# Redesigning a minibinder against a bacterial HD domain-containing protein

The target, an HD domain-containing protein: MVATRQSHQHDKAGDFFSRVESLDLSQEKISLLNKAQQLCQTCNNSERQNTAIEMVEILVELNLDADSLATAYLTPYYLNDLVSIDAVEEHLGNHVAVLLTGVSQMA

The starting minibinder: GSREFAEDLFTFGRGFALKAGLSEELEEAEEEFKQIEDPEERKKYAIKFIKNIKKKKAERKAKKKEED

Predicted structure:
Amino acid sequence: MVATRQSHQHDKAGDFFSRVESLDLSQEKISLLNKAQQLCQTCNNSERQNTAIEMVEILVELNLDADSLATAYLTPYYLNDLVSIDAVEEHLGNHVAVLLTGVSQMA
Amino acid sequence: GSREFAEDLFTFGRGFALKAGLSEELEEAEEEFKQIEDPEERKKYAIKFIKNIKKKKAERKAKKKEED
Repeated sequence: MVATRQSHQHDKAGDFFSRVESLDLSQEKISLLNKAQQLCQTCNNSERQNTAIEMVEILVELNLDADSLATAYLTPYYLNDLVSIDAVEEHLGNHVAVLLTGVSQMA
Repeated sequence: GSREFAEDLFTFGRGFALKAGLSEELEEAEEEFKQIEDPEERKKYAIKFIKNIKKKKAERKAKKKEED
């Protein structure tokens, strides 16, 4: 019996891992995206996570680097004040944090 | 309805363009993006914008190297 329960349980972390695995990413990209997901999982916001995953799926096709993909994942959370720059710097490093500050910069 | 999605995607593109030093291209893209009302066309525009920024960054590097 193949005991697969993926489609019956809409675990937000499970949806993330399933969709990210299908992208066939390098370990560097997977590792950083996992950190971004872990940072945001306490938010428990399926709408924001779906947006974040969709952004990553699109941007992978444009061959962006790991820091840019992680920044993209964090963007819908950051724009809605669901994650702080300090937390991003602590968990994903300064480069991702700097990229995120540029996302919200206004003219 | 992915209007919020297109806005988030374009906003990511802003940061990407600013990091690349392409603020003039961003300003032009912002004016064009504002004029698009259809959510799917806004999404397509945002994707094209990000792709263009990546391309222009590569072209600027190539031109700088050639001028040396």

All structures and binding outcomes here come from computer predictions, not measurements.

## Phe12→Ala/Leu18→Ala

Does Phe12→Ala/Leu18→Ala make this binder stickier to the target? No, it is predicted to be about equally sticky, so the starting sequence remains the working design.

Phe12, on the binder's first helix, fills a largely hydrophobic patch formed by target Met55, Leu59, Leu64, Ser68, Thr71 and Ala72. Alanine only skims that area, and Ala18 nearly loses leucine's contact with target Gln105. The binder's Phe16 gains target Leu59 and Thr71, which may compensate.

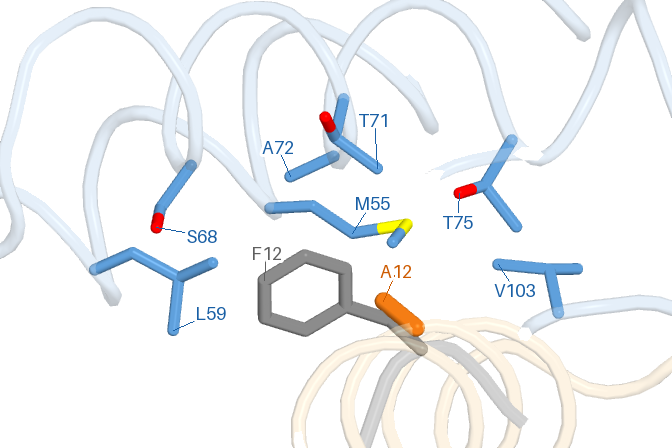
Phe12→Ala near target Met55, Leu59 and Ala72, with the old side chain gray, the new one orange and target residues blue. Throughout, dashed lines are the polar contacts of just the one model drawn; the text follows the consensus of the predictions, so the two can differ.

## Glu4→Ala/Phe12→Gln

True or false: Glu4→Ala/Phe12→Gln would boost the binder's affinity. False; predicted affinity falls sharply.

Removing binder Glu4 should relieve repulsion from nearby target Glu47, but the complex can no longer be modelled reliably. The likelier culprit is Gln12, whose polar amide would have to shed water to enter a greasy patch.

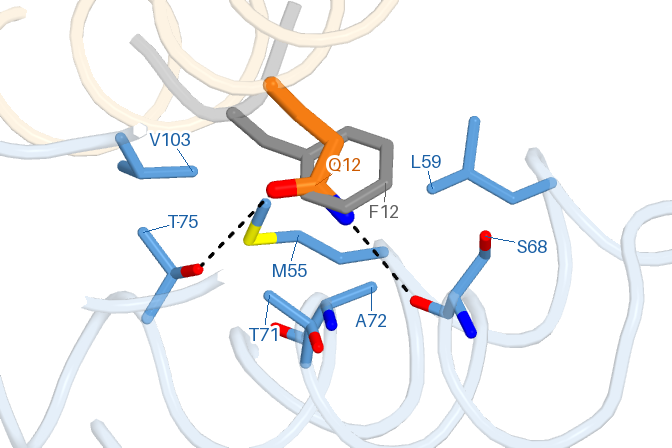
Phe12→Gln beside target Met55, Leu59 and Thr71.

## Phe12→Val/Lys54→Tyr

How does Phe12→Val/Lys54→Tyr stack up against the working design? Predicted binding is roughly level.

Val12 covers less ground but stays hydrophobic, touching target Met55, Ala72 and Thr75. On the binder's third helix, Tyr54 keeps lysine's contact with target Leu64 and trades a hydrogen bond to the target's Leu62 backbone for one to Ser68. Neither replacement is kept.

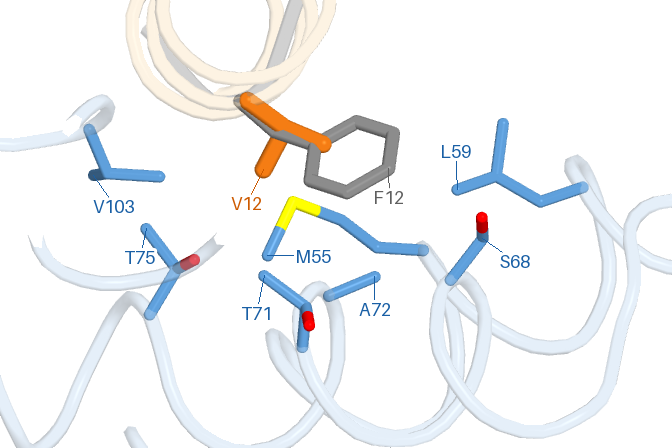
Phe12→Val beside target Met55, Ala72 and Thr75.

## Ile47→Ala/Lys51→Gly

What would you expect from Ile47→Ala/Lys51→Gly? Expect roughly unchanged binding, and no change of working design.

These third-helix residues lean on target Ile58 and Leu62, respectively, and their small replacements hardly reach. The binder's Lys43 picks up target Ile58, so the original contacts seem either minor or easily made up.

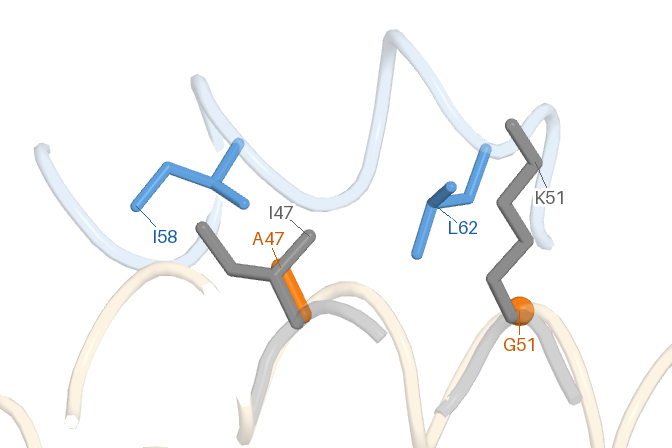
Ile47→Ala/Lys51→Gly opposite target Ile58 and Leu62.

## Phe12→Asn/Arg14→Thr

Does Phe12→Asn/Arg14→Thr make the binder stickier? No, it is predicted to be far less sticky.

Asn12 hydrogen-bonds to target Thr75 but loses Leu59 and Leu64 and puts an amide against nonpolar surface. Thr14 still touches target Met106 but gives up arginine's hydrogen bonds to the target backbone at Val103 and Gln105. Either change could be costly.

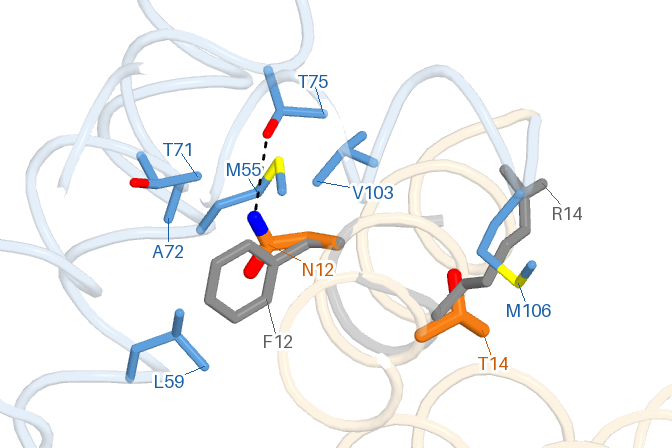
Phe12→Asn/Arg14→Thr with target Met55, Thr75, Val103 and Met106.

## Leu9→Ala/Phe12→Tyr/Phe16→Tyr

True or false: Leu9→Ala/Phe12→Tyr/Phe16→Tyr would raise affinity. False; computed affinity goes down.

Tyr12 preserves most of the ring's contacts and adds a hydrogen bond to the target's Ser68 backbone. However, Ala9 largely vacates leucine's place against target Met55 and Leu59, and Tyr16 leaves target Leu64. Thinner hydrophobic coverage around position 12 may explain the drop.

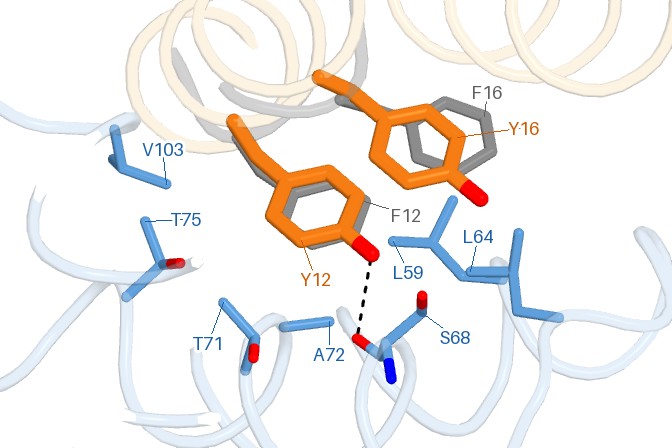
Phe12→Tyr/Phe16→Tyr near target Leu59, Leu64 and Ser68.

## Phe16→Met/Lys54→Asn

Where does Phe16→Met/Lys54→Asn stand against the working design? About level in predicted binding, so it is set aside.

Met16 only brushes target Leu64, where phenylalanine rested. Asn54 reproduces lysine's role, touching target Leu64 and hydrogen-bonding to the Leu62 backbone, which suggests that this job needs no positive charge.

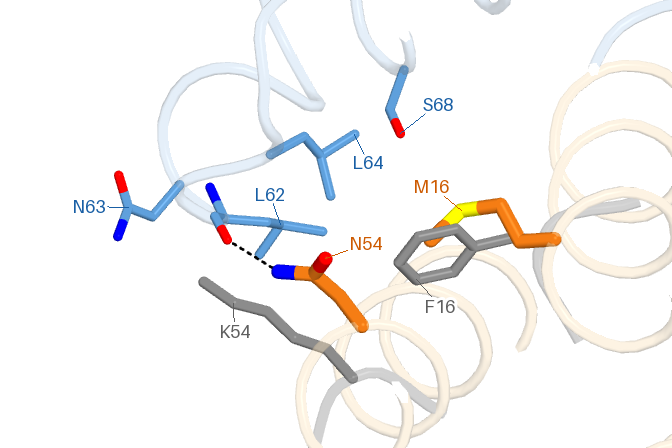
Phe16→Met/Lys54→Asn around target Leu62, Asn63 and Leu64.

## Phe5→Tyr/Phe12→Tyr

What should happen with Phe5→Tyr/Phe12→Tyr? Expect much weaker binding.

Phe5, early in the binder's first helix, lies against target Thr51, Glu54, Met55 and Ile58. Tyr5 loses Met55, while Tyr12 again bonds to the target's Ser68 backbone. The added hydroxyl at position 5 may keep the ring from seating, though this pair cannot separate the two replacements.

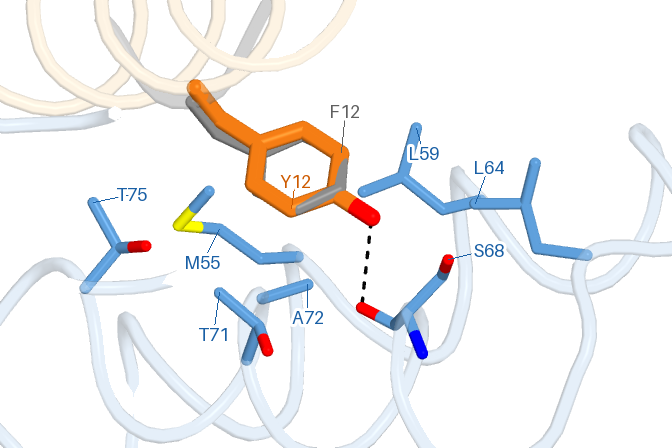
Phe12→Tyr among target Met55, Leu64 and Ser68.

## Phe12→Tyr/Ile47→Val

Is the binder stickier with Phe12→Tyr/Ile47→Val? No, it is modelled as about equally sticky, and the working design stands.

Tyr12 makes the same contacts as in the previous design, and Val47 keeps target Ile58 while adding Leu62. Tyrosine can evidently be accommodated at position 12, perhaps because its hydroxyl finds a partner. That shifts suspicion for the previous loss toward Tyr5.

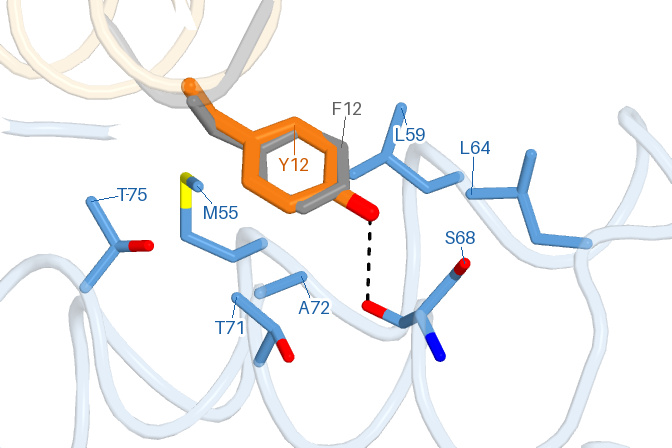
Phe12→Tyr with target Leu59, Ser68 and Ala72.

## Gly15→Ala/Ile47→Val

True or false: Gly15→Ala/Ile47→Val would improve affinity. False; predicted affinity stays level.

The methyl group of binder Ala15 settles against target Gly102 and Val103, which glycine scarcely reached. Val47 touches target Leu62 in place of Ile58. These small hydrophobic adjustments bring no net gain and are not kept.

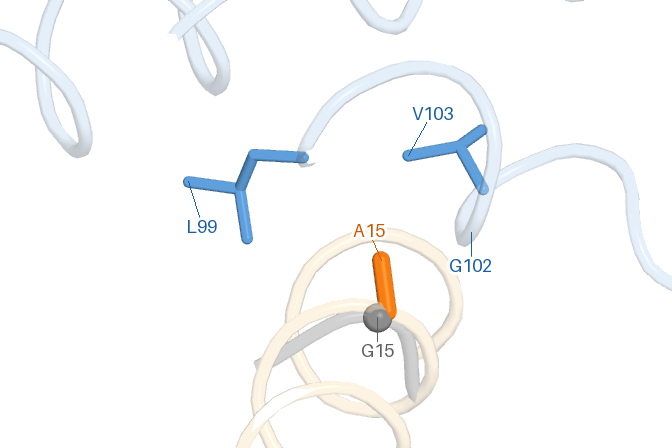
Gly15→Ala facing target Leu99, Gly102 and Val103.

## Glu4→Ile/Leu9→Asp/Phe12→Leu

How does Glu4→Ile/Leu9→Asp/Phe12→Leu compare with the working design? It falls far behind in predicted binding.

No dependable bound arrangement emerges, so there are no new contacts to read. Ile4 removes the charge near target Glu47, and Leu12 remains hydrophobic. Asp9 is the strongest suspect, since it puts a carboxylate where leucine met target Met55 and Leu59.

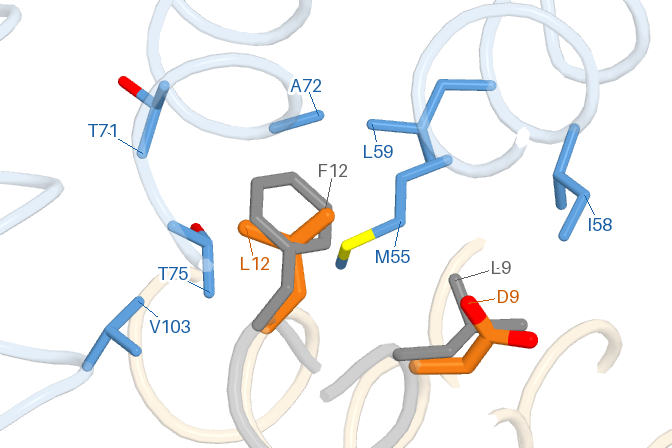
Leu9→Asp/Phe12→Leu near target Met55, Ile58 and Leu59.

## Thr11→Asp/Arg14→His/Phe16→Tyr

What would you expect from Thr11→Asp/Arg14→His/Phe16→Tyr? Expect stronger binding, probably, and this becomes the working design.

Asp11 keeps threonine's contact with target Leu79 and exchanges Val103 for the polar Ser104 and Gln105. His14 bonds to the target backbone at Gly102 instead of Val103 and Gln105, and binder Gly15 gains a backbone-to-backbone hydrogen bond with that same glycine. Tyr16 stays on target Leu64. A better fit along this stretch of target backbone is plausible, but no single replacement can be credited.

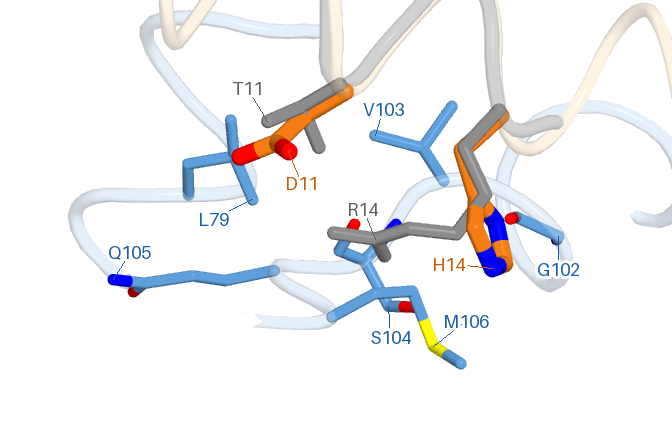
Thr11→Asp/Arg14→His with target Leu79, Gly102, Ser104 and Gln105.

## Phe5→Tyr/Tyr16→Met/Lys19→Met

Does Phe5→Tyr/Tyr16→Met/Lys19→Met make the new working design stickier? No, the prediction is that it becomes less sticky.

Tyr5 loses both Met55 and Ile58 on the target, Met16 hardly meets target Leu64, and binder Gly15 loses its backbone bond. Met19 retains lysine's contacts with target Val98 and Leu99. Because Met16 was tolerated earlier, Tyr5 again looks the likeliest cause.

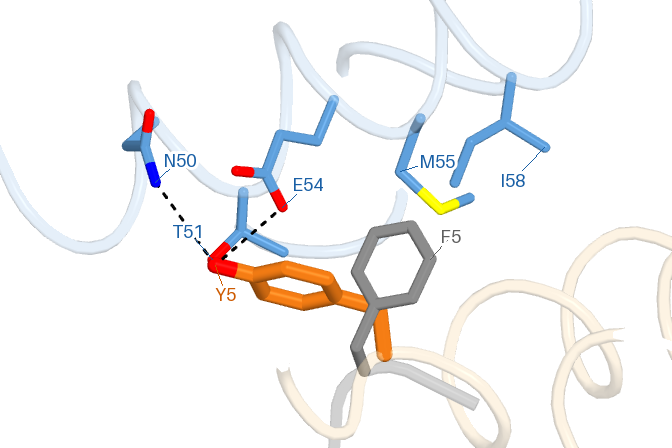
Phe5→Tyr beside target Thr51, Glu54, Met55 and Ile58.

## Phe12→Leu/Tyr16→Gln

True or false: Phe12→Leu/Tyr16→Gln would boost affinity. False; modelled affinity declines.

Leu12 holds target Met55, Leu59, Thr71 and Ala72 but lets go of Leu64, Ser68 and Thr75. Gln16 also leaves target Leu64. Smaller residues were tolerated at position 12 while a ring remained at 16, so losing both aromatics may be the problem.

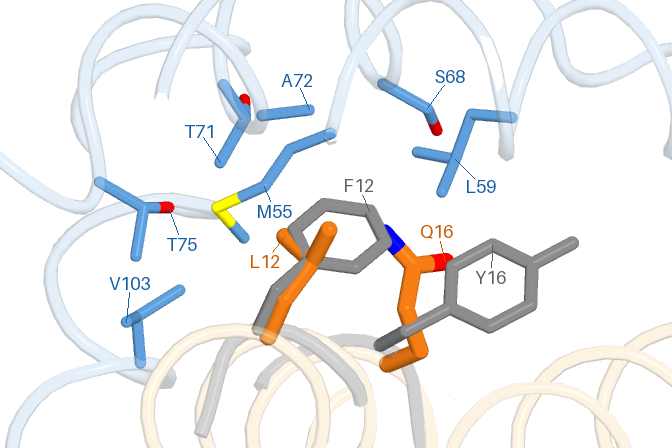
Phe12→Leu/Tyr16→Gln near target Met55, Leu59 and Ser68.

## Asp8→Leu/Lys43→Glu

How does Asp8→Leu/Lys43→Glu stack up against the working design? It comes out ahead in predicted binding, and both replacements are carried forward.

Asp8, on the binder's first helix, sat against target Thr51 and Pro76. Leu8 keeps Pro76 and reaches Met55, giving these nonpolar residues a nonpolar partner, although binder Phe12 loses Met55. Position 43, on the third helix, only grazes target Ile58 before and after. Leu8 is the more natural explanation, but it is not tested alone.

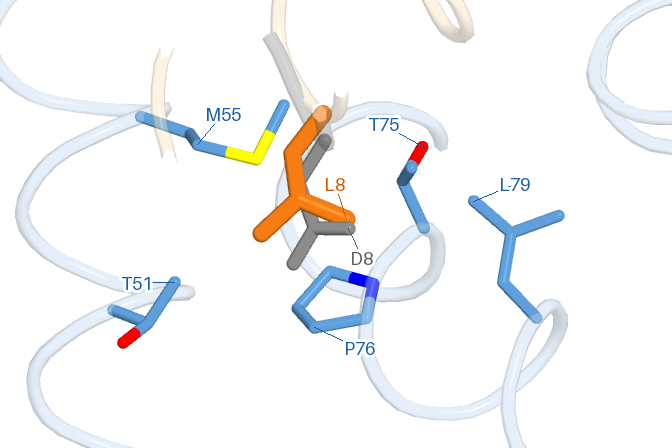
Asp8→Leu among target Thr51, Met55 and Pro76.

## Leu9→Gln/Phe12→Lys

What is the likely result of Leu9→Gln/Phe12→Lys? Expect far weaker binding.

The binder's Leu9 was covering target Met55, and its Phe12 the patch around target Leu59, Leu64 and Ala72. With an amide and a charge in their places, the prediction finds no convincing complex, presumably because both groups are costly to bury.

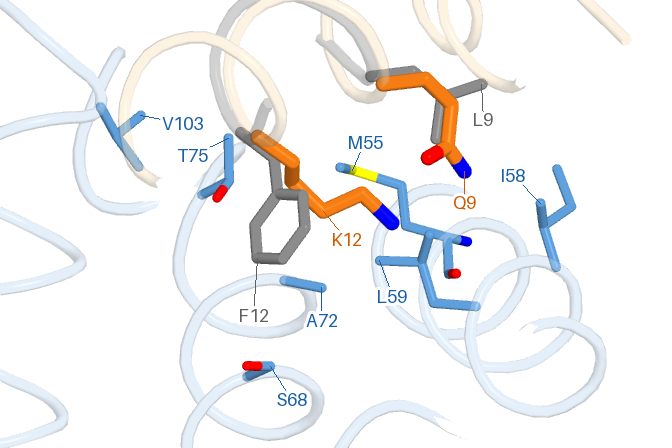
Leu9→Gln/Phe12→Lys laid onto the earlier design's pose, near target Met55, Leu59 and Ala72.

## Phe12→Lys/Glu43→Lys

Does Phe12→Lys/Glu43→Lys make the binder stickier? No, it is predicted to be much less sticky.

Again the binder's placement is uncertain, even with Leu9 intact. Position 43 hardly meets the target and merely regains its original lysine. That points to Lys12, whose charge would face the hydrophobic surface around target Leu59 and Ala72.

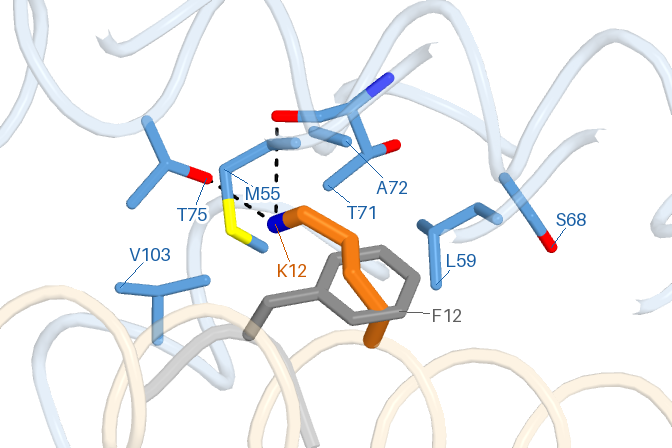
Phe12→Lys beside target Leu59, Thr71 and Ala72.

## His14→Arg/Leu22→Phe

True or false: His14→Arg/Leu22→Phe would increase affinity. True, predicted affinity goes up, and this becomes the working design.

The restored Arg14 lies along target Gln105 and bonds to the Val103 and Gln105 backbone, while the bonds to target Gly102 disappear. Binder Lys19 gains target His95, and Glu30, on the binder's second helix, reaches target Ala107. Position 22, in a binder loop, makes no lasting target contact as either residue. Arginine's reach may help, but an indirect effect of Phe22 cannot be excluded.

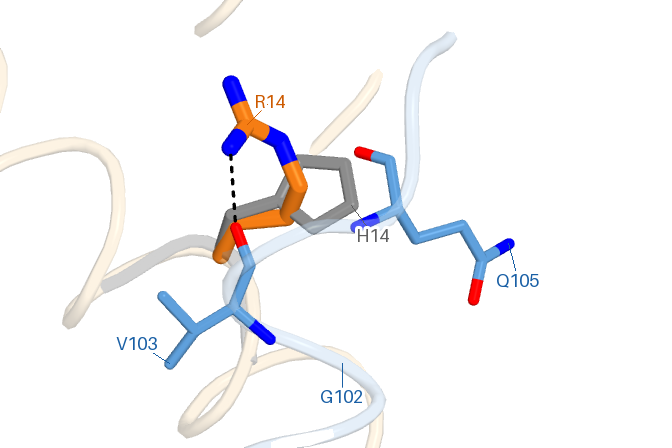
His14→Arg with target Gly102, Val103 and Gln105.

## The resulting binder and its target

That last design is the best overall, with a confidently modelled interface and far better predicted binding than the start. It carries Asp8→Leu/Thr11→Asp/Phe16→Tyr/Leu22→Phe/Lys43→Glu.

Its sequence: GSREFAELLFDFGRGYALKAGFSEELEEAEEEFKQIEDPEEREKYAIKFIKNIKKKKAERKAKKKEED

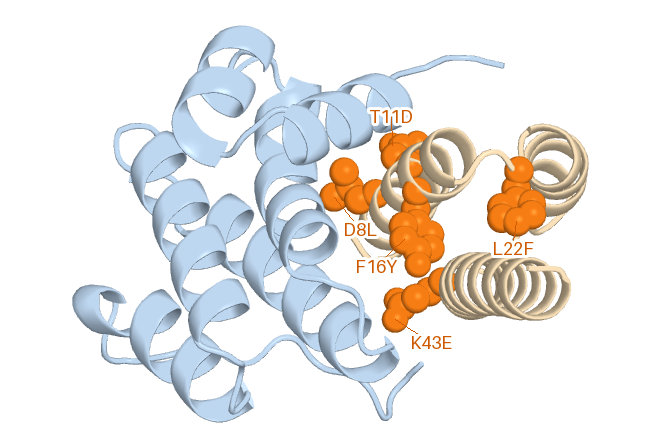
The final complex, with the target pale blue, the binder pale orange and side chains that differ from the start as orange spheres.

The predictions favor a hydrophobic face on the binder's first helix: phenylalanine at 5 against target Met55 and Ile58, leucines at 8 and 9 around target Met55, and phenylalanine at 12 over target Leu59, Leu64 and Ala72. Position 12 can accept alanine, valine or tyrosine in some combinations, provided, it seems, that its neighbors keep the patch covered. An aromatic at 16 helps cover target Leu64.

Polar groups fit best around that face, with binder Asp11 beside target Leu79, and Arg14 and Lys54 offering hydrogen bonds to the target backbone. The third helix adds contacts with target Ile58 and Leu62, where binder positions 47 and 51 appear forgiving.

The predictions argue against amides or charges at binder positions 9 and 12, tyrosine at 5, and removing the rings at 12 and 16 together. Since every design combines replacements, these preferences are inferences from the series as a whole.